# Substitutions in a minibinder against elongation factor 1-beta

The target was elongation factor 1-beta from the DPANN group.

Target sequence: MGTVAIKIKIMPESPDTNLKEIEEKASEKLRELGGIINKVEEEPIAFGLNAIHITIARDEEKDTEILETELEKIEGVSSAKIVDYRRAIG

Starting binder sequence: SNFAKIFRPVDDVEELETVLRIFRNFLVKLQRRLRELERRRPRSRGEREEIVYLRVLIRDLIPFIRRLQRLYERARRQ

Structure prediction before any mutation:
């Protein structure tokens, strides 16, 4: 069974949403879903709005749609989309 | 070994729609806050400073949202 690297882009609901709280809750949820957090990055967009990029390592046989749907349930999240998916070795 | 298989489920129209929704909602929130502050009498120094800040922010945000709307409409037609 292989490992995949998955990058998820999370859009907060508002520029004044607490970004660190979303990062913490999203990371916790991703770990519950079998992800190992590799990286958390913030991408400035405009007027104080930042996208959050979380890269995880995860079992390739697990369903990926649940990552997006569960993250979108987090209060303060407008959207969550997988934007990069690649097999990892080692 | 080739590890660089990129999965990009990005839809520019969908992202523009999301960002547009976020900023429209933010604008409504800022306008409501400004209206509330403008009704207060007497005003503190901090309230007067916030009114100035909100007026500038709203002034700049409106044309930005208009540009996003035009980008969204163009992307939708493709």
């Amino acid at each position: 069974m292989g490992t995949v690297a998955i990058k998820i882009k999370i859009m907060p609901e508002s520029p004044d949403t607490n970004l660190k709280e979303i990062e913490e809750k999203a990371s916790e949820k991703l770990r519950e879903l079998g992800g190992i957090i590799n990286k958390v990055e913030e991408e400035p967009i405009a007027f104080g709005l930042n996208a959050i990029h979380i890269t995880i390592a995860r079992d390739e046989e697990k369903d990926t749609e649940i990552l997006e749907t569960e993250l979108e349930k987090i209060e303060g999240v407008s959207s969550a989309k997988i934007v990069d998916y690649r097999r990892a070795i080692g | 070994s080739n590890f660089a298989k990129i999965f990009r489920p990005v839809d520019d129209v969908e992202e523009l729609e999301t960002v547009l929704r976020i900023f429209r909602n933010f604008l409504v929130k800022l306008q409501r806050r400004l209206r509330e502050l403008e009704r207060r009498r007497p005003r503190s120094r901090g309230e007067r400073e916030e009114i100035v800040y909100l007026r500038v922010l709203i002034r700049d945000l409106i044309p930005f949202i208009r540009r996003l709307q035009r980008l969204y409409e163009r992307a939708r037609r493709q």

All structures were predicted, and every statement about binding rests on a computed assessment of their interfaces rather than on measurement.

## The two binder helices

The first candidate carried Thr18Met/Leu57Met. In the starting binder, Thr18 on helix 1 lay against the target's Met11, and Leu57 on helix 2 against the target's Phe47. The candidate ranked lower, so the starting design remained the parent, the design on which further substitutions were made. Both methionines kept the old contacts and Met18 also reached target Ser79, but binder Ile22 lost touch with target Ser78. The contacts did not clearly explain the decline, and neither substitution could be blamed alone.

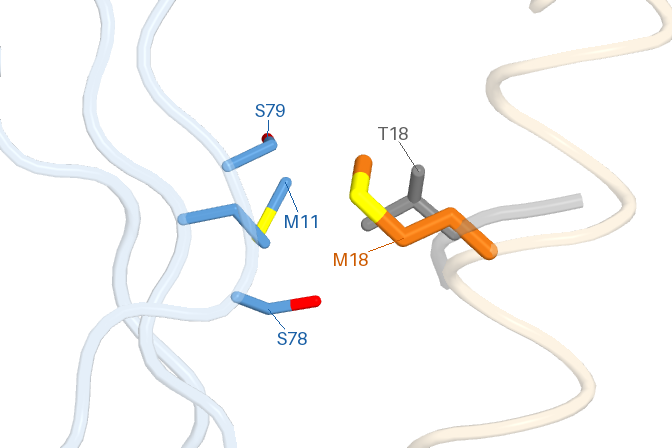
Thr18Met is shown with the old side chain in gray, the new one in orange, and target Met11, Ser78 and Ser79 in blue. In every panel, a dashed line is a polar contact in that particular model; the description keeps to bonds found in a majority of the models.

Phe26Gln/Leu61Gly altered a helix 1 ring that rested on target Pro15 and a helix 2 leucine that met target Phe47. The result was expected to be a far weaker binder and was set aside. No reliable placement on the target emerged. The loss of two nonpolar contacts was a likely cause, and the flexible glycine may also have loosened helix 2.

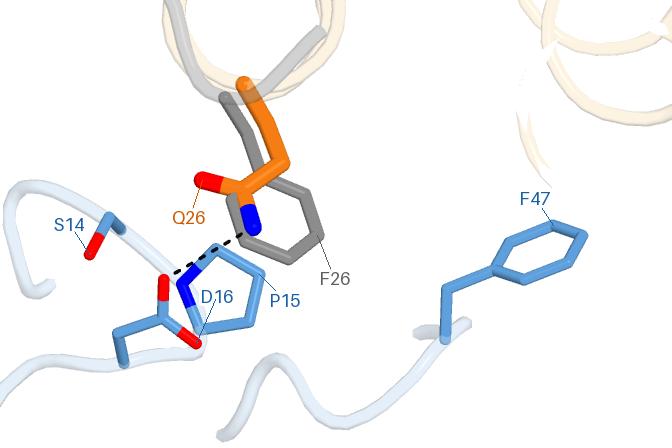
Phe26Gln is shown beside target Ser14, Pro15, Asp16 and Phe47.

In Ile6Asp/Phe26Tyr, the same ring over target Pro15 was changed together with a binder loop residue that had no consistent target contact. This candidate ranked higher and became the parent. Tyr26 stayed on Pro15 and also touched target Asp16, while Asp6 found no partner. A hydroxyl may have suited this polar edge, or aspartate may have suited an exposed loop better than isoleucine, but the two effects were not separated.

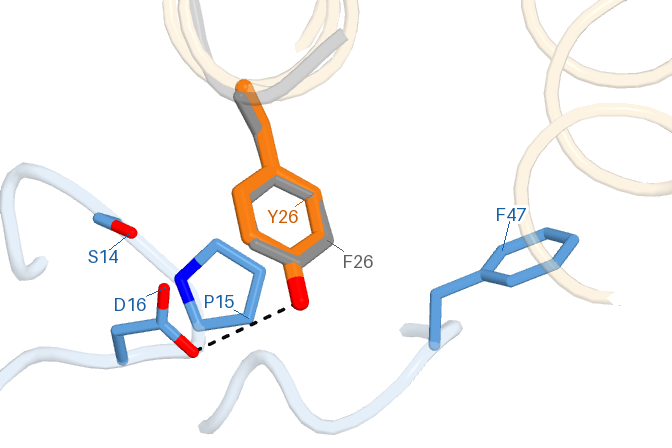
Phe26Tyr is shown with target Ser14, Pro15, Asp16 and Phe47.

## The binder's N-terminal loop and the surroundings of target Phe47

Leu61Ile moved the branch point of a helix 2 side chain that leaned on target Phe47. The ranking was essentially unchanged, and the parent was kept. Ile61 met the same ring, which suggested that either aliphatic shape could fill this space.

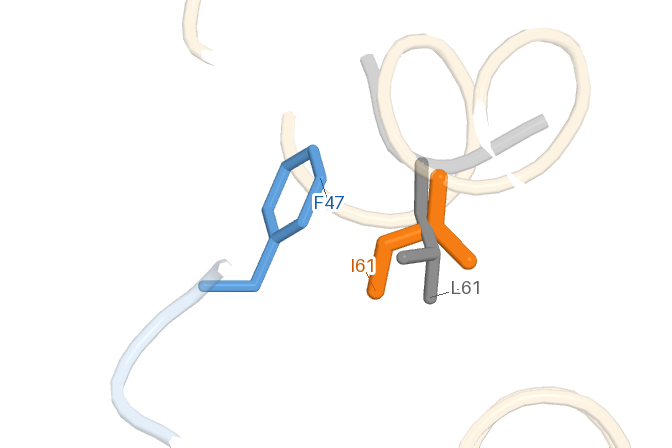
Leu61Ile is shown next to target Phe47.

Asp12Glu lengthened an acidic residue in the binder's loop that had no regular partner on the target. It was expected neither to help nor to hurt, and was not retained. Glu12 was similarly unengaged, and although the binder shifted on the target, the new placement brought no evident advantage.

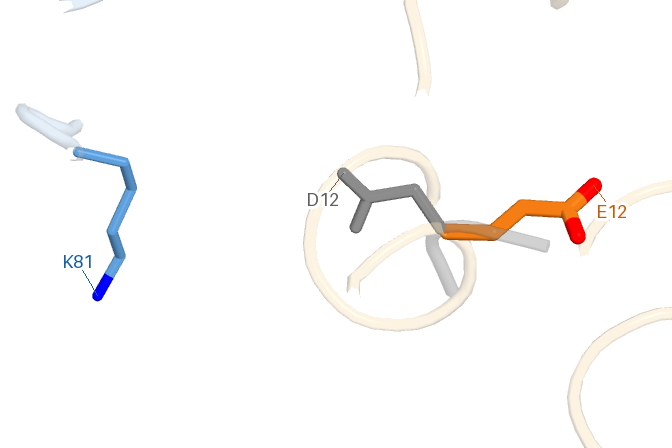
Asp12Glu is shown with target Lys81.

The same chemical change was made on helix 2 with Asp60Glu, where the aspartate bordered target Phe47. This candidate ranked level with the parent, which stayed in place. Glu60 preserved the contact, and its extra methylene apparently added little against the ring.

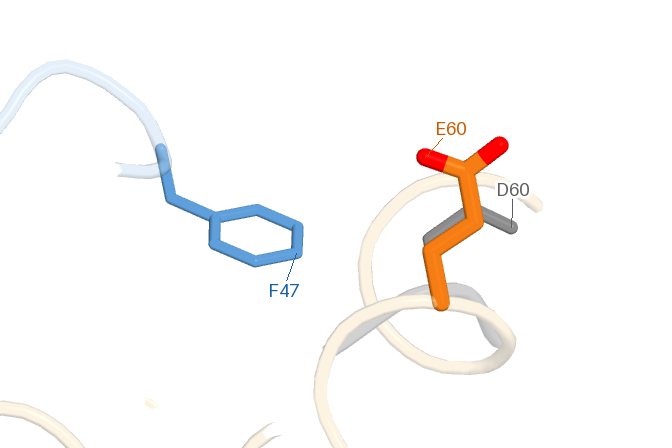
Asp60Glu is shown alongside target Phe47.

Ala4Met enlarged a binder loop residue that made no lasting contact with the target. The predicted stability of the complex was about the same, and alanine was kept. Met4 did not settle on the target either, so its added nonpolar surface probably went unused.

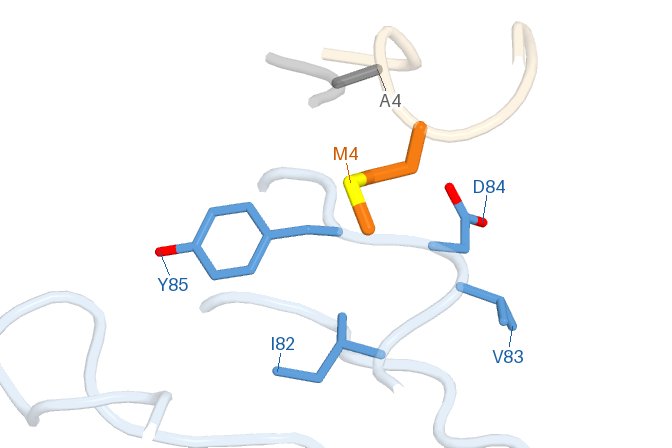
Ala4Met is shown with target Ile82, Val83, Asp84 and Tyr85, the old binder being superimposed on the new pose.

Phe3Tyr/Arg45Glu combined an added hydroxyl in the binder's loop with a charge reversal on helix 2. Neither original residue had engaged the target consistently. The pair ranked no better or worse than the parent and was not adopted. Tyr3 now lay against target Phe47, while Glu45 remained without a partner. An additional contact was evidently no guarantee of a higher rank.

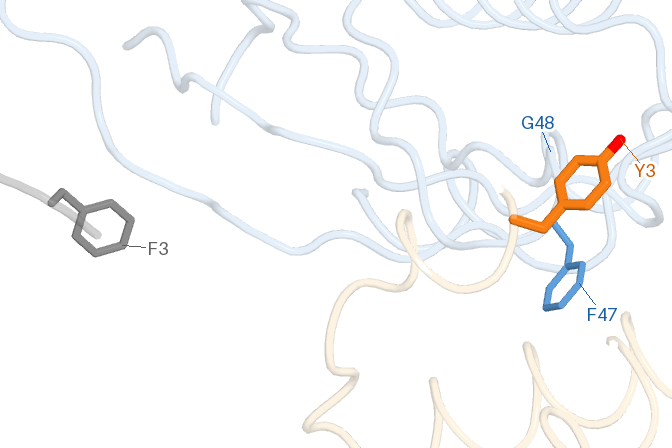
Phe3Tyr is shown near target Phe47 and Gly48, with the old binder overlaid on the new pose.

Phe7Gly/Tyr26Phe removed a binder loop ring that had no stable contact, along with the hydroxyl of the tyrosine that touched target Pro15 and Asp16. The candidate was expected to bind about as well as the parent, which kept Phe7 and Tyr26. Phe26 retained only the Pro15 contact. Unless the two substitutions offset each other, the tyrosine's reach to Asp16 mattered little, and the earlier gain could not safely be credited to it.

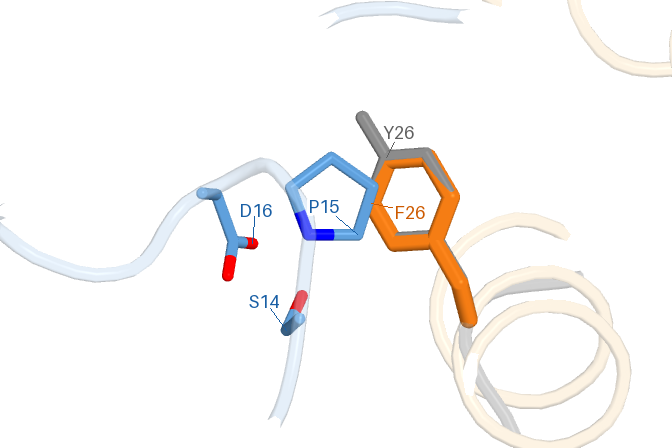
Tyr26Phe is shown against target Ser14, Pro15 and Asp16.

Glu14Asp/Leu61Tyr shortened a helix 1 residue that formed a salt bridge with target Lys81 and enlarged the leucine beside target Phe47. Together they were predicted to destabilize the complex severely, and both were dropped. Asp14 only grazed Lys81. Tyr61 still met Phe47 and formed a hydrogen bond to its backbone, but binder Leu57 lost that ring and binder Phe23 lost target Ala46. The bulky tyrosine may have wedged apart a closely fitted cluster, although the lost salt bridge could not be excluded as a cause from this candidate alone.

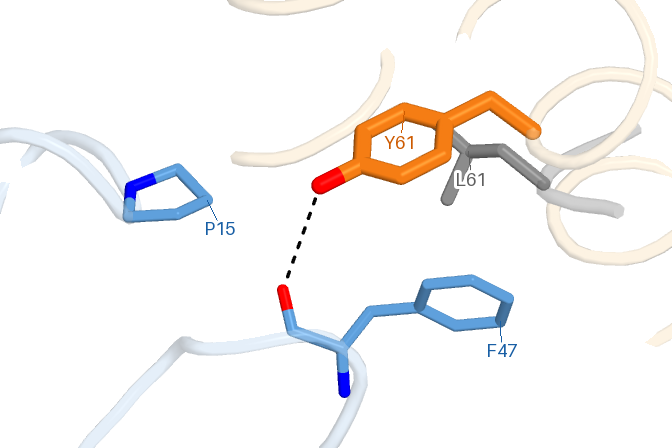
Leu61Tyr is shown with target Pro15 and Phe47.

## Helix 1 and the target's strands

Phe3Tyr/Thr18Glu changed the unengaged ring near the binder's N terminus and the threonine that sat on target Met11. The ranking hardly moved, and the parent was retained. Tyr3 made no dependable contact this time. Glu18 kept Met11 and formed hydrogen bonds with target Ser78 and Ser79, while binder Ile22 parted from Ser78. The new bonds may only have repaid that loss and the cost of stripping water from a carboxylate.

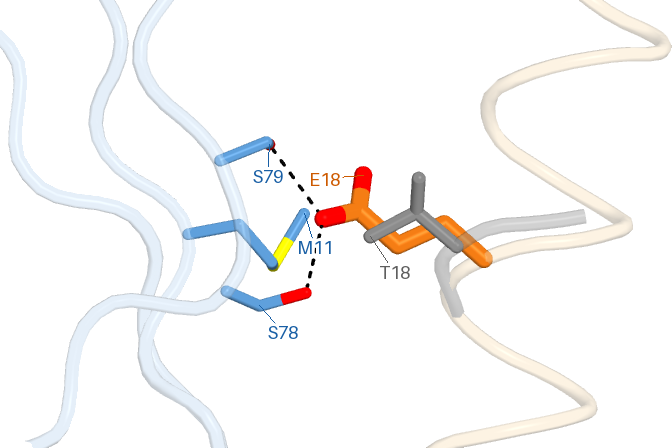
Thr18Glu is shown with target Met11, Ser78 and Ser79.

In Thr18Leu/Phe23Arg, the threonine on target Met11 was replaced along with a helix 1 ring that nestled among target Ala46, Phe47 and Leu49. This candidate ranked far lower and went no further. Its binding mode could not be predicted with confidence, so no new contacts could be assigned. Placing a charge in that nonpolar patch was the more plausible cause, though the contribution of Leu18 was unknown.

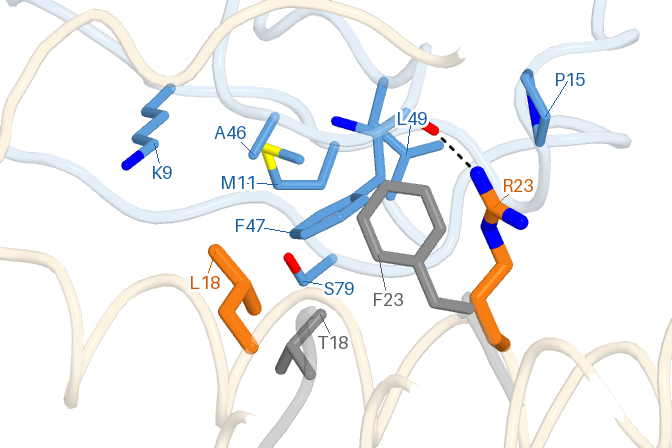
Thr18Leu/Phe23Arg is shown among target Lys9, Met11, Pro15, Ala46, Phe47, Leu49 and Ser79.

Glu14Tyr put a neutral aromatic residue in place of the binder's salt bridge partner for target Lys81. Predicted binding was much as before, and the substitution was not carried forward. Tyr14 had no persistent target contact, so the salt bridge appeared dispensable. By inference, Leu61Tyr was the likelier source of the large decline seen with Glu14Asp/Leu61Tyr.

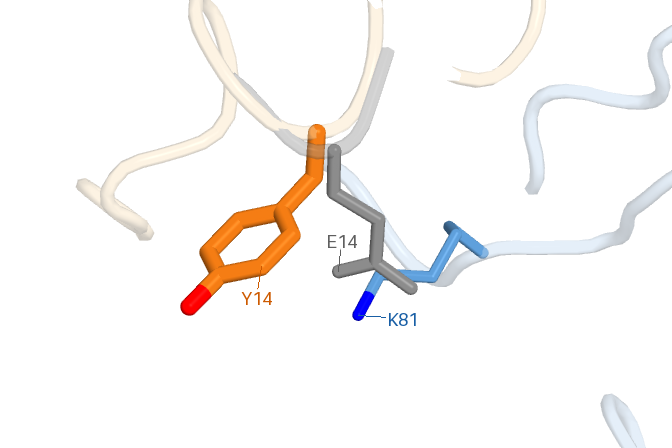
Glu14Tyr is shown beside target Lys81.

Glu15Trp/Thr18Glu changed two residues a turn apart on helix 1, the first salt-bridged to target Lys9 and the second resting on target Met11. The candidate was expected to be a stronger binder and became the new parent. Trp15 gave up the salt bridge and lay against target Ile45. Glu18 again touched Met11 and bonded to target Ser78 and Ser79, with binder Ile22 again losing Ser78.

The binder's loop also engaged. Its Phe3 formed a backbone-to-backbone hydrogen bond with target Phe47, its Ala4 touched the same residue, and its Phe7 met target Ile45. Because Thr18Glu had brought no gain alongside Phe3Tyr, the tryptophan seemed the more likely contributor, perhaps by covering a nonpolar part of the strand and helping the loop settle beside it.

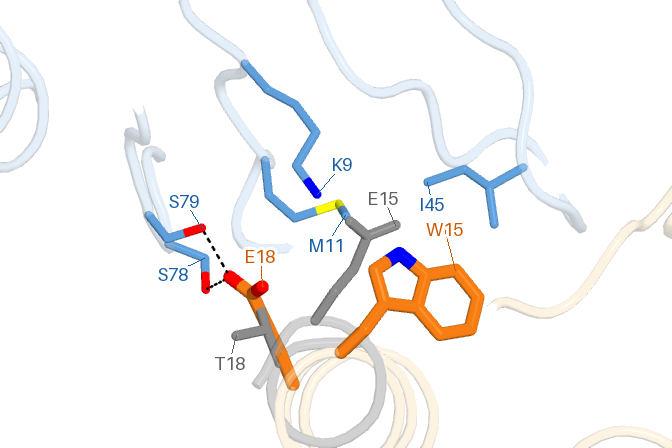
Glu15Trp/Thr18Glu is shown with target Lys9, Met11, Ile45, Ser78 and Ser79.

Trp15Glu exchanged the indole on target Ile45 for the original glutamate while leaving binder Glu18 in place. The reversal was expected to hurt, so the parent kept its tryptophan. The salt bridge to target Lys9 returned, but binder Phe3 lost its backbone bond to target Phe47, binder Ala4 left that residue, and binder Arg21 lost its hydrogen bond to target Ser78. This comparison isolated position 15. In this background the large aromatic was preferred to the ion pair, probably because it both buried nonpolar surface and supported the loop.

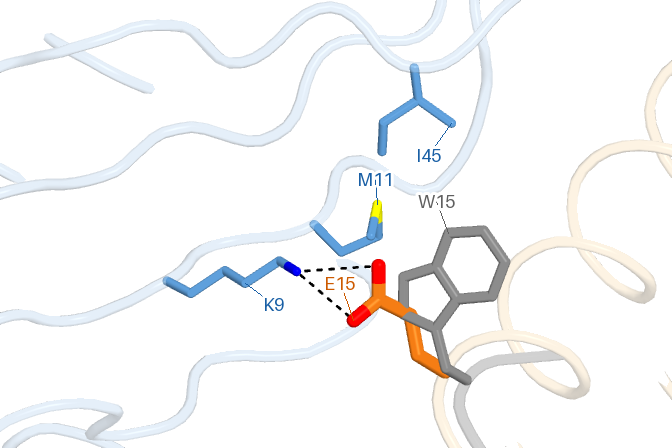
Trp15Glu is shown with target Lys9, Met11 and Ile45.

## The binder's loop and the target's serine pair

Val10Thr replaced a methyl group with a hydroxyl at a binder loop position that had no sustained contact with the target. It was predicted to stabilize the complex, and the candidate became the parent. Thr10 itself remained outside the interface, but other contacts rearranged. Binder Asp6 came against target Pro44, binder Phe7 traded its packing on target Ile45 for a bond between their backbones, and binder Trp15 gained target Met11. Binder Ala4 left target Phe47. The benefit was presumably indirect, with the more polar residue favoring a loop conformation that ran along the target's strand.

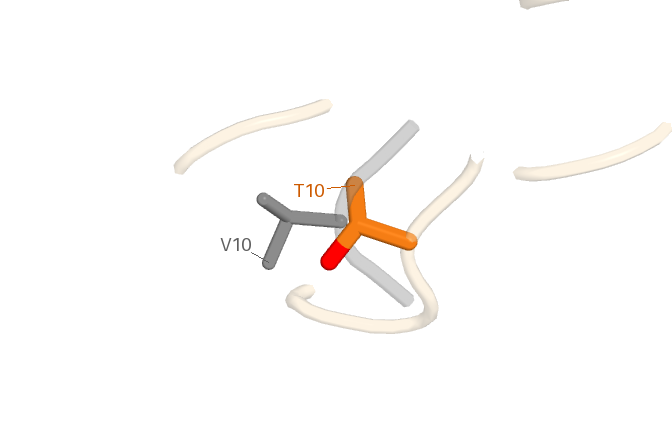
Val10Thr is shown with no target residue close enough to be drawn.

Arg21Ala/Leu57Met truncated a helix 1 arginine that donated a hydrogen bond to target Ser78 and changed a helix 2 leucine adjoining target Phe47. The candidate ranked on a par with the parent and did not replace it. Ala21 no longer reached the target, whereas Met57 maintained the contact with Phe47. The arginine's bond thus seemed to contribute little, possibly because binder Glu18 also engaged that serine. The tolerance of Met57 hinted that Thr18Met had been the liability in the first candidate, although the backgrounds differed.

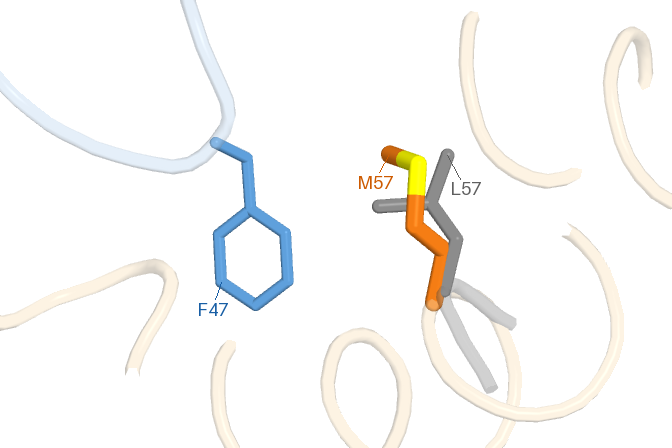
Leu57Met is shown next to target Phe47.

Asp6Leu/Glu18Asp altered the binder loop residue on target Pro44 and shortened the helix 1 glutamate. That glutamate had lain across target Met11 and bonded to target Ser78 and Ser79, including the backbone of the latter. The pair ranked far worse, and the parent stood. Leu6 had no firm contact, and Asp18 kept only a hydrogen bond to Ser79. Binder Phe3 left target Phe47 entirely, and binder Phe7 lost its backbone bond to target Ile45. New contacts from binder Trp15 to target Lys9 and from binder Ile22 to target Ser78 did not compensate. Aspartate was probably too short to span the methionine and both serines, and leucine may have unsettled the loop, but their shares could not be distinguished.

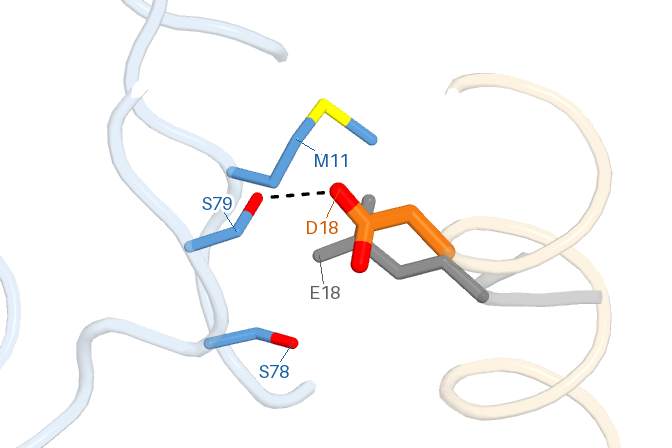
Glu18Asp is shown with target Met11, Ser78 and Ser79.

## The interface as a whole

The best design carried Ile6Asp/Val10Thr/Glu15Trp/Thr18Glu/Phe26Tyr. It ranked far higher than the starting binder, and its interface was predicted with confidence.

Final binder sequence: SNFAKDFRPTDDVEWLEEVLRIFRNYLVKLQRRLRELERRRPRSRGEREEIVYLRVLIRDLIPFIRRLQRLYERARRQ

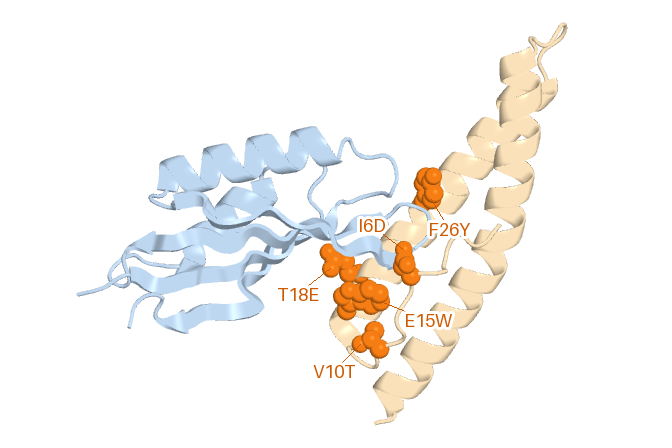
The whole final complex is shown with the target in pale blue, the binder in pale orange, and the side chains that differ from the start as orange spheres.

The predictions favored a closely fitted, largely nonpolar cluster around target Phe47, formed by binder Phe23, Leu57, Leu61 and Phe64, with Asp60 alongside. Binder Phe23 and Phe64 also covered target Ala46, and binder Ile22 extended the surface to target Met11, Glu13 and Leu49, although Ile22 and Phe64 were never varied. Conservative changes were tolerated at binder positions 57, 60 and 61. At position 26, either phenylalanine or tyrosine served over target Pro15, next to an untested salt bridge from binder Lys29 to target Asp16.

Beyond this cluster, the predictions favored tryptophan at binder position 15, against target Ile45 and Met11, and threonine at position 10, both of which accompanied backbone pairing between the binder's loop and the target. Glutamate at position 18 had the reach to touch target Met11 and both serines, and aspartate at position 6 met target Pro44, though neither was shown to help alone. The polar contacts of binder Glu14 and Arg21 appeared optional.

The changes most strongly disfavored all came in pairs, so the cautions drawn from them were inferences. They argued against a charge at binder position 23, loss of the ring at 26, glycine or a bulky aromatic at 61, and a shorter acid at 18 combined with a nonpolar residue at 6.